The starting design was a 78-residue minibinder modelled against an auto-transporter adhesin head GIN domain-containing protein from Bacteroidota. All structures and binding changes were computed, not measured, and reflect a model's assessment of each variant's interface.

Target sequence: MKKCILASLVLAGFVTLKAQQNVTLNVRLKPIQTLVVNNTQKVVNLDYVTKDDYANGVSSVNADHLSIYSTGGFQVKVKSANAALQNGAKNIQANTIQIKASAGTEAVNGAQYAQNVQLSANEATLVTSANGGVNKKINIEYKGAGANAYLDNYIAGQDPTVYTTELTYTIISQ

Starting binder sequence: GVEYDKENNRITATYPDGSQTVYQQPTFRIRMGTAESLGGNPEAQERYEREIQEALEETQESMEELARELQEELERLQ

Predicted structure:
């Protein structure tokens, strides 16, 4: 009787000492931002053909122009590479071009969209959101000047006459 | 660090605090002409396709310069 009790106590103590095994689980979250311009919209044209185009200006609505992925809040910004679009001795000032952002397909809930931004060589905010998302779309409308502002920009012997800049779209985390 | 994805023409800058900034560059144009000269015939369409290729090359050069500038900025922050 006494030897069996001692053997049982030793085995129980040894098993108890091995029962506690702990592993620390760490979850590490990396911020991720993605911005994609729609493949069919990598070149945007505002075409001036008719008298009404010069008088009223020309708009191009680019549905789902930008697609974003963001871990958490973000801003989308735009600028022109140049303050003026050059063609020889003539130019078009970037600030004659207006940009409007709006919610696209699969919009970010609660995002704020700029309604009328003048393009320039300096960054301007188009979208601000406290929330992120996956594959969220943003519409961009570009509008060139009316009021015959471009009337003297056509160059004889250049048909078509073209003024070009690169736009820089930026997404940053917030 | 700075990562330049040439195929997608996209720059990703990752800052020491882990935040990210991503850059994309579409081309924007104002064109003045006739309906025919802007795409109303096959010759105008071929010219437009060549102009798109030139614009893509110019955008890539601009992005390469931006990537260099960002790399220098990130080195100053470290």
């Amino acid at each position: 009787m006494k030897k069996c009790i001692l053997a049982s106590l030793v085995l129980a103590g040894f098993v108890t000492l091995k029962a506690q095994q702990n592993v620390t689980l760490n979850v590490r979250l990396k911020p991720i931002q993605t911005l994609v311009v729609n493949n069919t919209q990598k070149v945007v044209n505002l075409d001036y053909v008719t008298k009404d185009d010069y008088a009223n200006g020309v708009s191009s609505v680019n549905a789902d122009h930008l697609s974003i992925y963001s871990t958490g809040g973000f801003q989308v910004k735009v600028k022109s590479a140049n303050a003026a679009l050059q063609n020889g001795a003539k130019n078009i000032q970037a600030n004659t071009i207006q940009i409007k952002a709006s919610a696209g397909t699969e919009a970010v809930n609660g995002a704020q969209y700029a309604q009328n931004v003048q393009l320039s060589a300096n960054e301007a905010t188009l979208v601000t959101s406290a929330n992120g998302g996956v594959n969220k779309k943003i519409n961009i409308e570009y509008k060139g000047a009316g009021a015959n502002a471009y009337l003297d920009n056509y160059i004889a012997g250049q048909d078509p006459t073209v003024y070009t800049t690169e736009l820089t779209y930026t997404i940053i985390s917030q | 660090g700075v990562e330049y994805d040439k195929e997608n023409n996209r720059i990703t800058a990752t800052y020491p605090d882990g935040s990210q900034t991503v850059y994309q560059q579409p081309t924007f144009r104002i064109r003045m002409g006739t309906a025919e000269s802007l795409g109303g015939n096959p010759e105008a369409q071929e010219r437009y396709e060549r102009e798109i290729q030139e614009a893509l090359e110019e955008t890539q050069e601009s992005m390469e310069e931006l990537a260099r500038e960002l790399q220098e900025e990130l080195e100053r922050l470290q």

The binder's long third strand lay between two stretches of the target, making backbone hydrogen bonds with K42 to Y48 on one side and T161 to S173 on the other. Binder residues V22, P26, F28, I30 and M32 met a largely aliphatic and aromatic groove, while binder R31 formed a salt bridge with target D47. The following loop and helix added peripheral contacts. Each design was made from, and compared with, the best one so far, termed the incumbent.

## Design 1: Y48K

Binder Y48, in the helix, hydrogen-bonded to target N45 and was replaced with lysine. In the prediction, the mutant looked like a step backward. The lysine made no lasting contact with the target, suggesting that a flexible amine could not stand in for a hydroxyl held on a rigid ring.

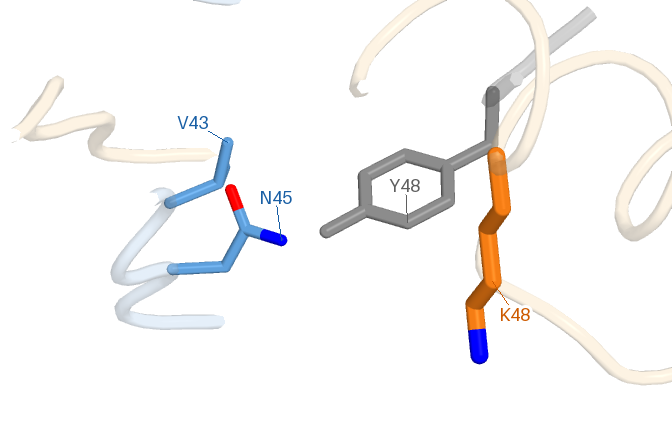
Binder Y48K beside target V43 and N45, with the old side chain in gray, the new one in orange and target residues in blue. Throughout, dashed lines are the polar contacts of just the one model drawn; the text counts only contacts that most of the models share.

## Design 2: Q24T, I30W and M32R

Three strand residues changed together. Binder Q24 had touched target L35 and V36 and bonded to the V37 backbone; I30 had rested against target Y48, I92, I97 and Y150; and M32 had sat among target Y54, Y150, N153, Y154 and Y163. Relative to the incumbent, predicted binding deteriorated sharply. The binder could not be placed reliably, so its new contacts were unknown. Added bulk at 30 or charge at 32 may have disrupted the groove, but no replacement was isolated.

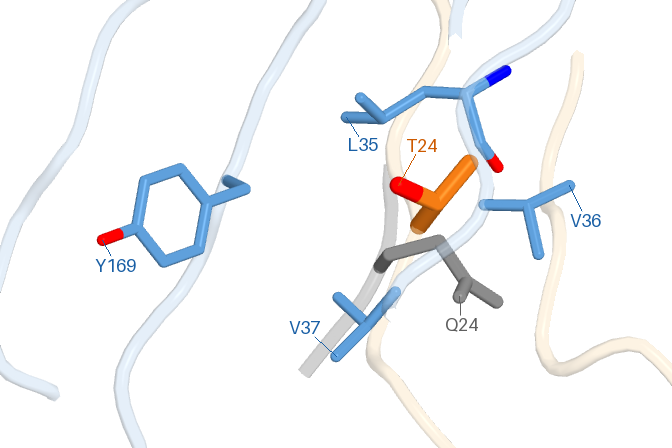
Binder Q24T, laid onto the earlier design's pose, with target L35, V36, V37 and Y169.

## Design 3: Q25M, R31F and A35L

Binder Q25 had hydrogen-bonded to target T168, R31 had paired with target D47, and the loop residue A35 had grazed target V49. With all three replaced, the modelled affinity was greatly lowered, and no dependable arrangement of the complex emerged. Methionine and phenylalanine cannot reproduce those polar interactions, a plausible cost, although the three effects could not be separated.

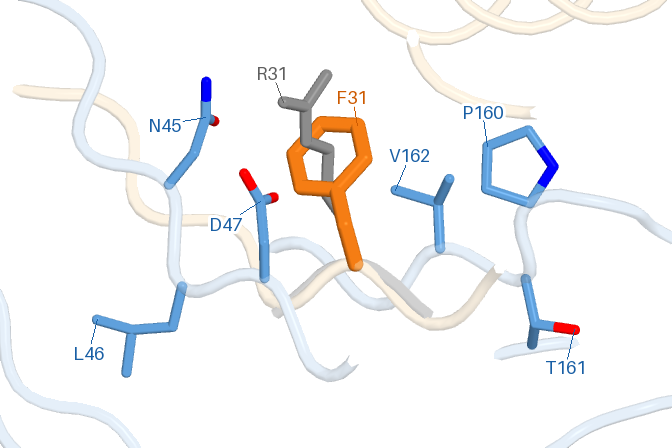
Binder R31F with target N45, L46, D47, P160, T161 and V162.

## Design 4: L38P

Proline replaced binder L38, a loop residue lying against target D47 and P160. Set against the incumbent, the variant's predicted affinity came out behind. The proline held no steady contact, and binder S37 lost its hydrogen bond to target D159. Binder T34 bonded to D159 instead, and binder A35 reached target D47, but this rearrangement apparently did not repay the losses.

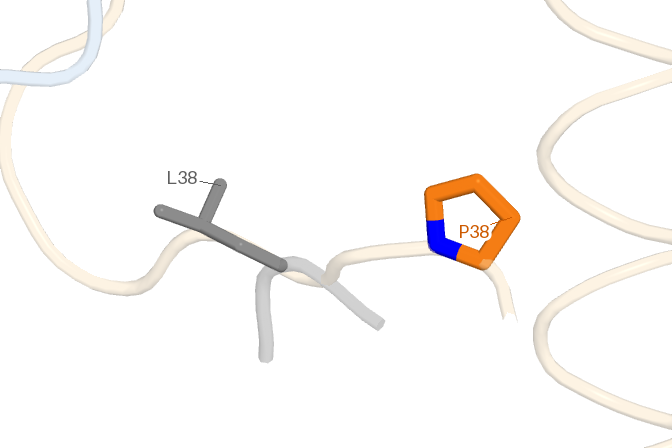
Binder L38P, with the old binder laid onto the new pose.

## Design 5: I30Y

Binder I30, enclosed by target Y48, I92, I97 and Y150, was changed alone to tyrosine. The computed result was far worse than for the incumbent, with no trustworthy placement of the binder. The pocket probably lacked room for a large aromatic ring, an interpretation that also fitted the tryptophan in design 2.

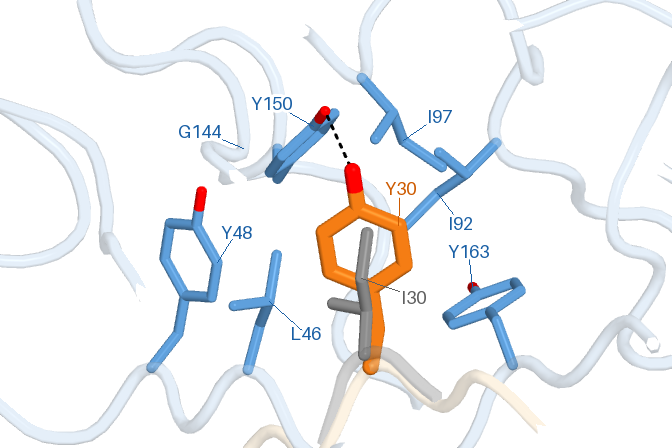
Binder I30Y among target L46, Y48, I92, I97, Y150 and Y163.

## Design 6: R47N

Binder R47, in the helix, only brushed target D159 and P160. With asparagine in its place, predicted binding weakened. The shorter side chain had no persistent contact with the target. Arginine may have offered a longer-range attraction to the acidic D159 that a neutral amide could not.

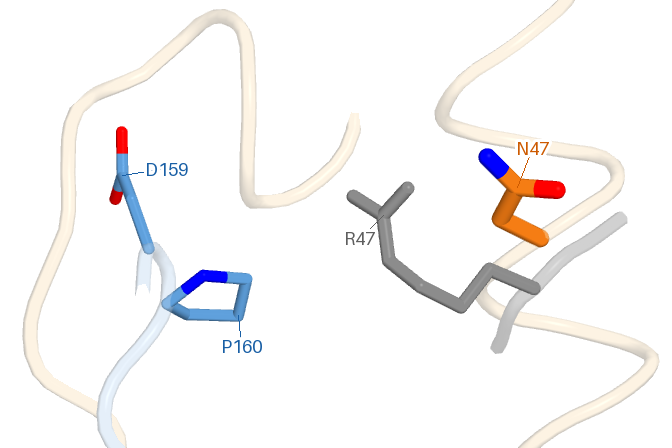
Binder R47N near target D159 and P160.

## Design 7: Q25N

Binder Q25, which lay against target L167 and hydrogen-bonded to T168, was shortened by one methylene group. As modelled, the mutant looked like a setback. Asparagine kept both interactions and also touched target E166, while binder Q24 lost contact with target L35. Other changes, including a new bond from binder R29 to target N45, seemed favorable, so the contacts did not readily explain the result.

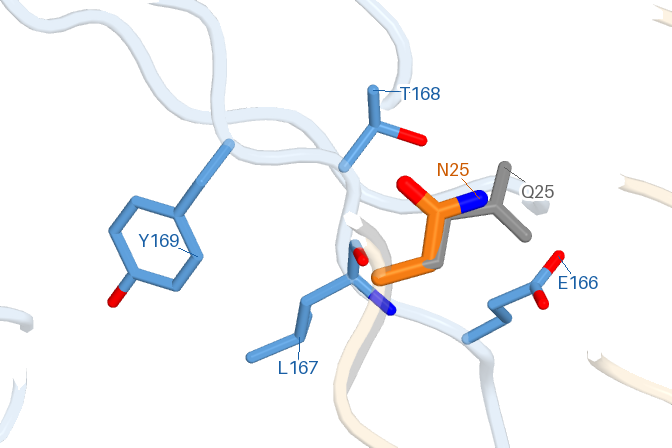
Binder Q25N with target E166, L167, T168 and Y169.

## Design 8: Y48L

Leucine replaced binder Y48, the hydrogen-bond partner of target N45. Computed binding deteriorated relative to the incumbent. Leucine has no polar side-chain group and found no stable contact, again pointing to the lost hydrogen bond as the likely cost.

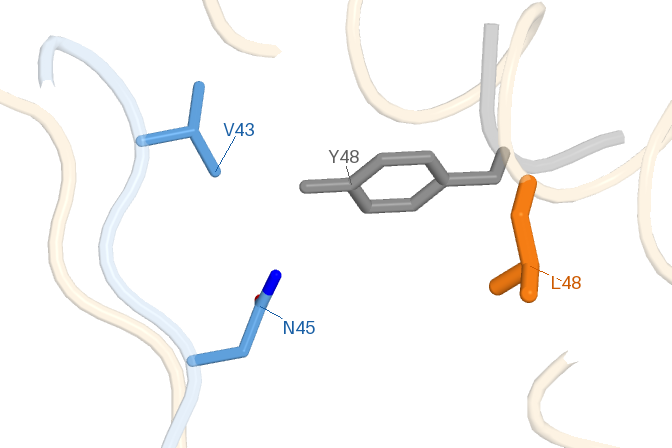
Binder Y48L beside target V43 and N45.

## Design 9: P26I

Binder P26 sat midway along the strand, against target V37, K42, L167 and Y169. Replacing it with isoleucine raised the predicted affinity, and this design became the incumbent. I26 retained the first three contacts and the backbone bond to L167, though not the contact with Y169. Binder Y23 and I30 gained contacts with target T168 and L46, respectively, and binder R29 bonded to target N45. A β-branched residue generally suits a strand better than proline and may have improved the fit along its length.

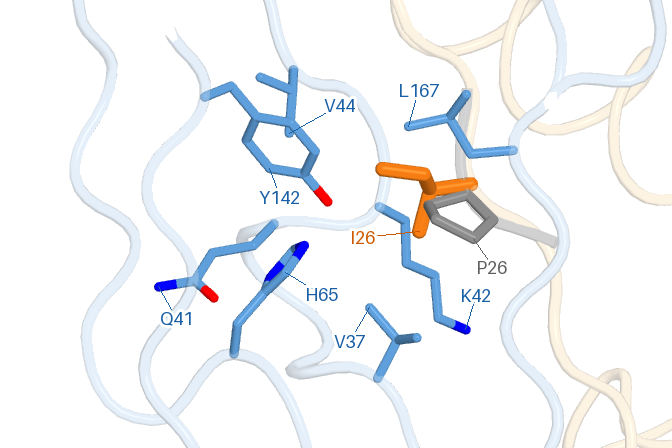
Binder P26I with target V37, K42, V44, H65, Y142 and L167.

## Design 10: I30P

With P26I carried forward, proline replaced binder I30, which now touched target L46, Y48, I92, I97 and Y150. The variant's expected affinity came out ahead, making it the incumbent. P30 nestled against target L85, I92 and Y163 and kept the backbone bond to Y163. Binder I26 reached target Y169, while binder F28 gave up target L85. Although proline often disrupts strands, its compact ring apparently suited this confined site.

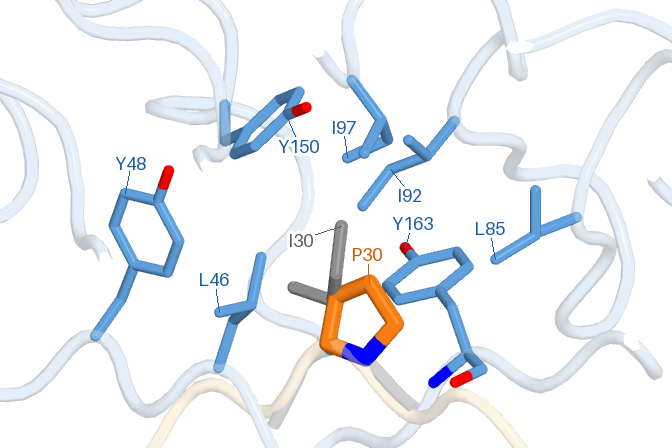
Binder I30P among target L46, Y48, L85, I92, I97, Y150 and Y163.

## Design 11: Q20L, F28W and L38E

Binder Q20 had bonded to the backbone of target Q33; F28 had filled a pocket of target V44, L46, I97, Y142, T165 and L167; and L38 had touched target D47 and P160. The triple replacement was predicted to be far worse and yielded no reliable bound structure. Tryptophan may have overfilled the pocket, glutamate may have repelled D47, or the lost glutamine bond may have mattered; the causes could not be distinguished.

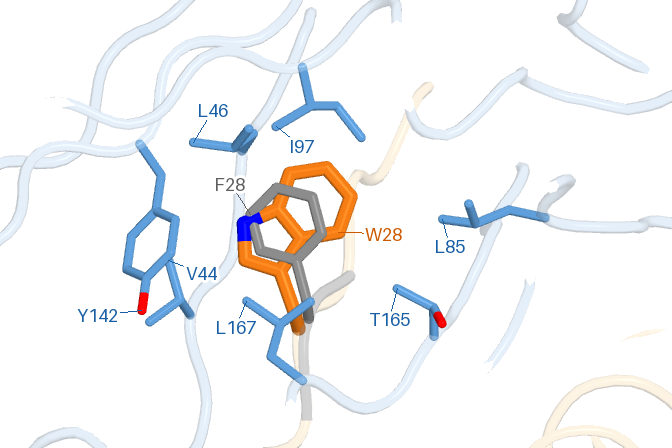
Binder F28W among target V44, L46, L85, I97, Y142, T165 and L167.

## Design 12: Y48L

Leucine was tried again at binder Y48, which still bonded to target N45 in the incumbent carrying P26I and I30P. With this replacement, modelled binding weakened. The leucine did not engage the target, and binder I26 lost target Y169. The tyrosine's hydrogen bond evidently remained useful despite the altered strand.

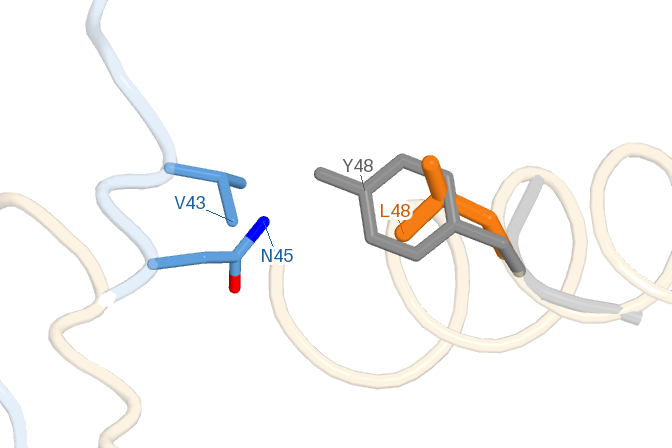
Binder Y48L with target V43 and N45.

## Design 13: R47W

Tryptophan replaced binder R47, at the fringe of target D159 and P160. The mutant looked like a large step backward in predicted binding. The ring settled against P160, but binder I26 lost target V44 and Y169, and binder T59 lost a hydrogen bond to target E166. As with asparagine, removing the charge may have hurt, and the added bulk perhaps also shifted the binder.

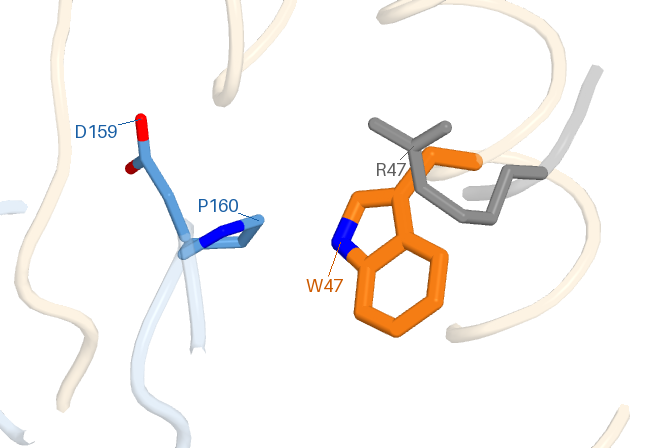
Binder R47W near target D159 and P160.

## Design 14: Y23S

Binder Y23, which lay across target T168 and T170, was reduced to serine. Relative to the incumbent, predicted binding deteriorated. Serine hydrogen-bonded to T170, but binder V22 lost target Q33, Q24 lost its bond to target V37, and I26 lost target V44. One polar bond was probably a poor exchange for the ring's broad coverage of the neighboring strand.

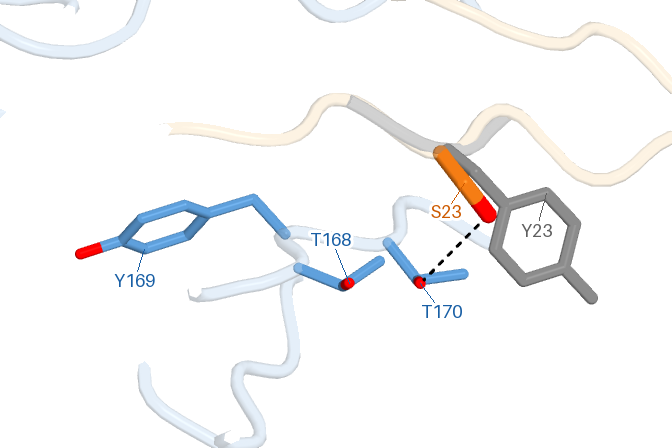
Binder Y23S with target T168, Y169 and T170.

## Design 15: G18T, R47V and L56K

Binder G18 had grazed target P31, R47 had skirted target D159 and P160, and the helix residue L56 had rested on target V43. Together, the replacements greatly lowered the computed affinity. T18 pressed against P31, V47 scarcely reached P160, and K56 made no sustained contact. Binder Q24 again lost its bond to target V37, and I26 its contact with target V44. Losing both the arginine and a hydrophobic contact could account for this, although the individual shares were unknown.

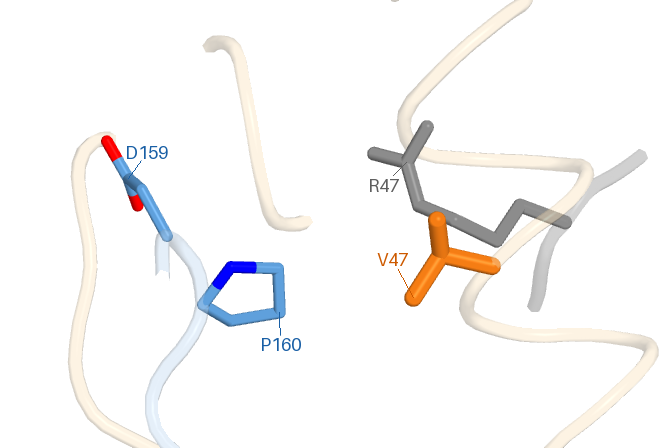
Binder R47V near target D159 and P160.

## Design 16: I11V, S19T and T27V

Binder I11, in the second strand, had no regular target contact, and S19 lightly touched target P31 and S173. Binder T27 lay against target V43, bonded to E166 and paired with the backbone of K42 and V44. The variant's predicted affinity came out ahead, and all three replacements entered the incumbent.

V11 remained off the interface, and T19 only brushed S173. V27 kept the backbone pairing and the V43 contact, and binder I26 gained target H65, while the bonds to E166 from binder positions 27 and 59 disappeared. Valine may have been a better nonpolar partner for V43, but no design tested it alone.

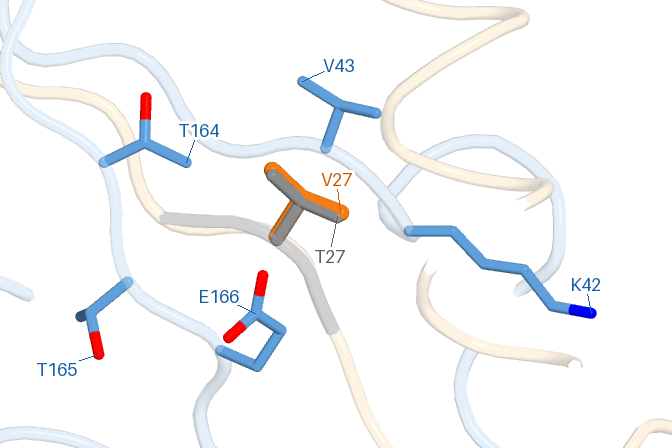
Binder T27V with target K42, V43, T164, T165 and E166.

## Design 17: P30A

Alanine replaced binder P30, which touched target L85, I92 and Y163. Computed binding was about equivalent, and the incumbent was retained. Alanine kept only the backbone bond to Y163, while binder F28 regained target L85, perhaps in compensation. The earlier gain from proline therefore probably owed more to small size than to the ring itself.

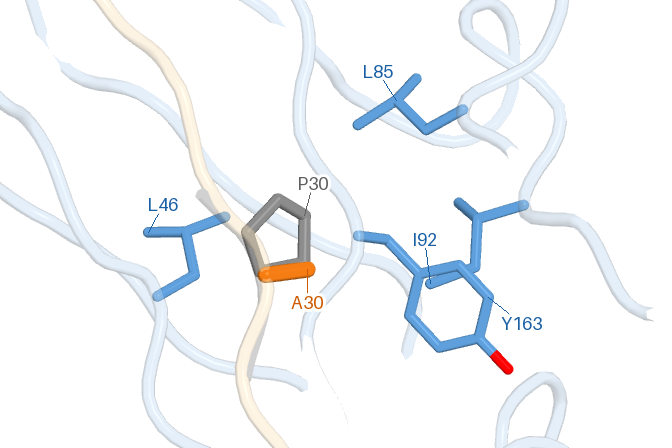
Binder P30A with target L46, L85, I92 and Y163.

## The final design and the target's preferences

Design 16, carrying I11V, S19T, P26I, T27V and I30P, was the best overall. It was predicted to bind far better than the starting design, and its interface was modelled with confidence.

Final binder sequence: GVEYDKENNRVTATYPDGTQTVYQQIVFRPRMGTAESLGGNPEAQERYEREIQEALEETQESMEELARELQEELERLQ

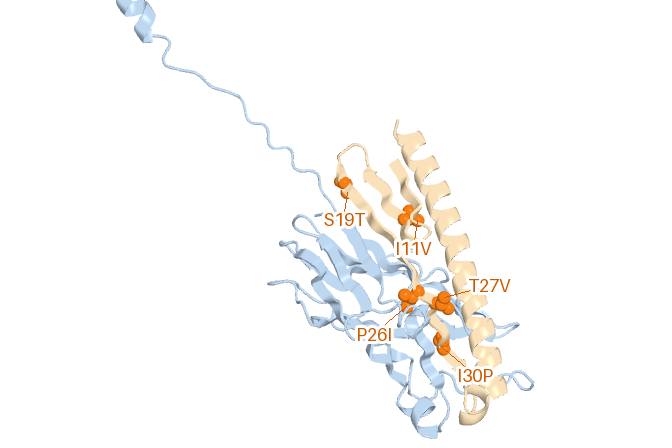
The final complex, with the target in pale blue, the binder in pale orange and side chains that differ from the start as orange spheres.

The predictions favored a binder whose residues 20 to 32 formed a strand paired with target backbone on both edges. Within the groove, they favored isoleucine over proline at binder position 26 and a compact proline or alanine at 30. Binder F28 and M32 occupied extensive hydrophobic sites, though neither was varied alone. Elsewhere on the strand, the best design had tyrosine at 23, glutamine at 25, valine at 27 against target V43, and arginine at 31 opposite target D47, with the evidence for the last two coming only from combined replacements.

Beyond the strand, the predictions favored keeping the binder's nonpolar L38 against target P160, its positive R47 near target D159, and its Y48 hydrogen-bonded to target N45. They argued against large aromatic residues at binder positions 30 and 47, proline at 38, and shortened side chains at 23 and 25.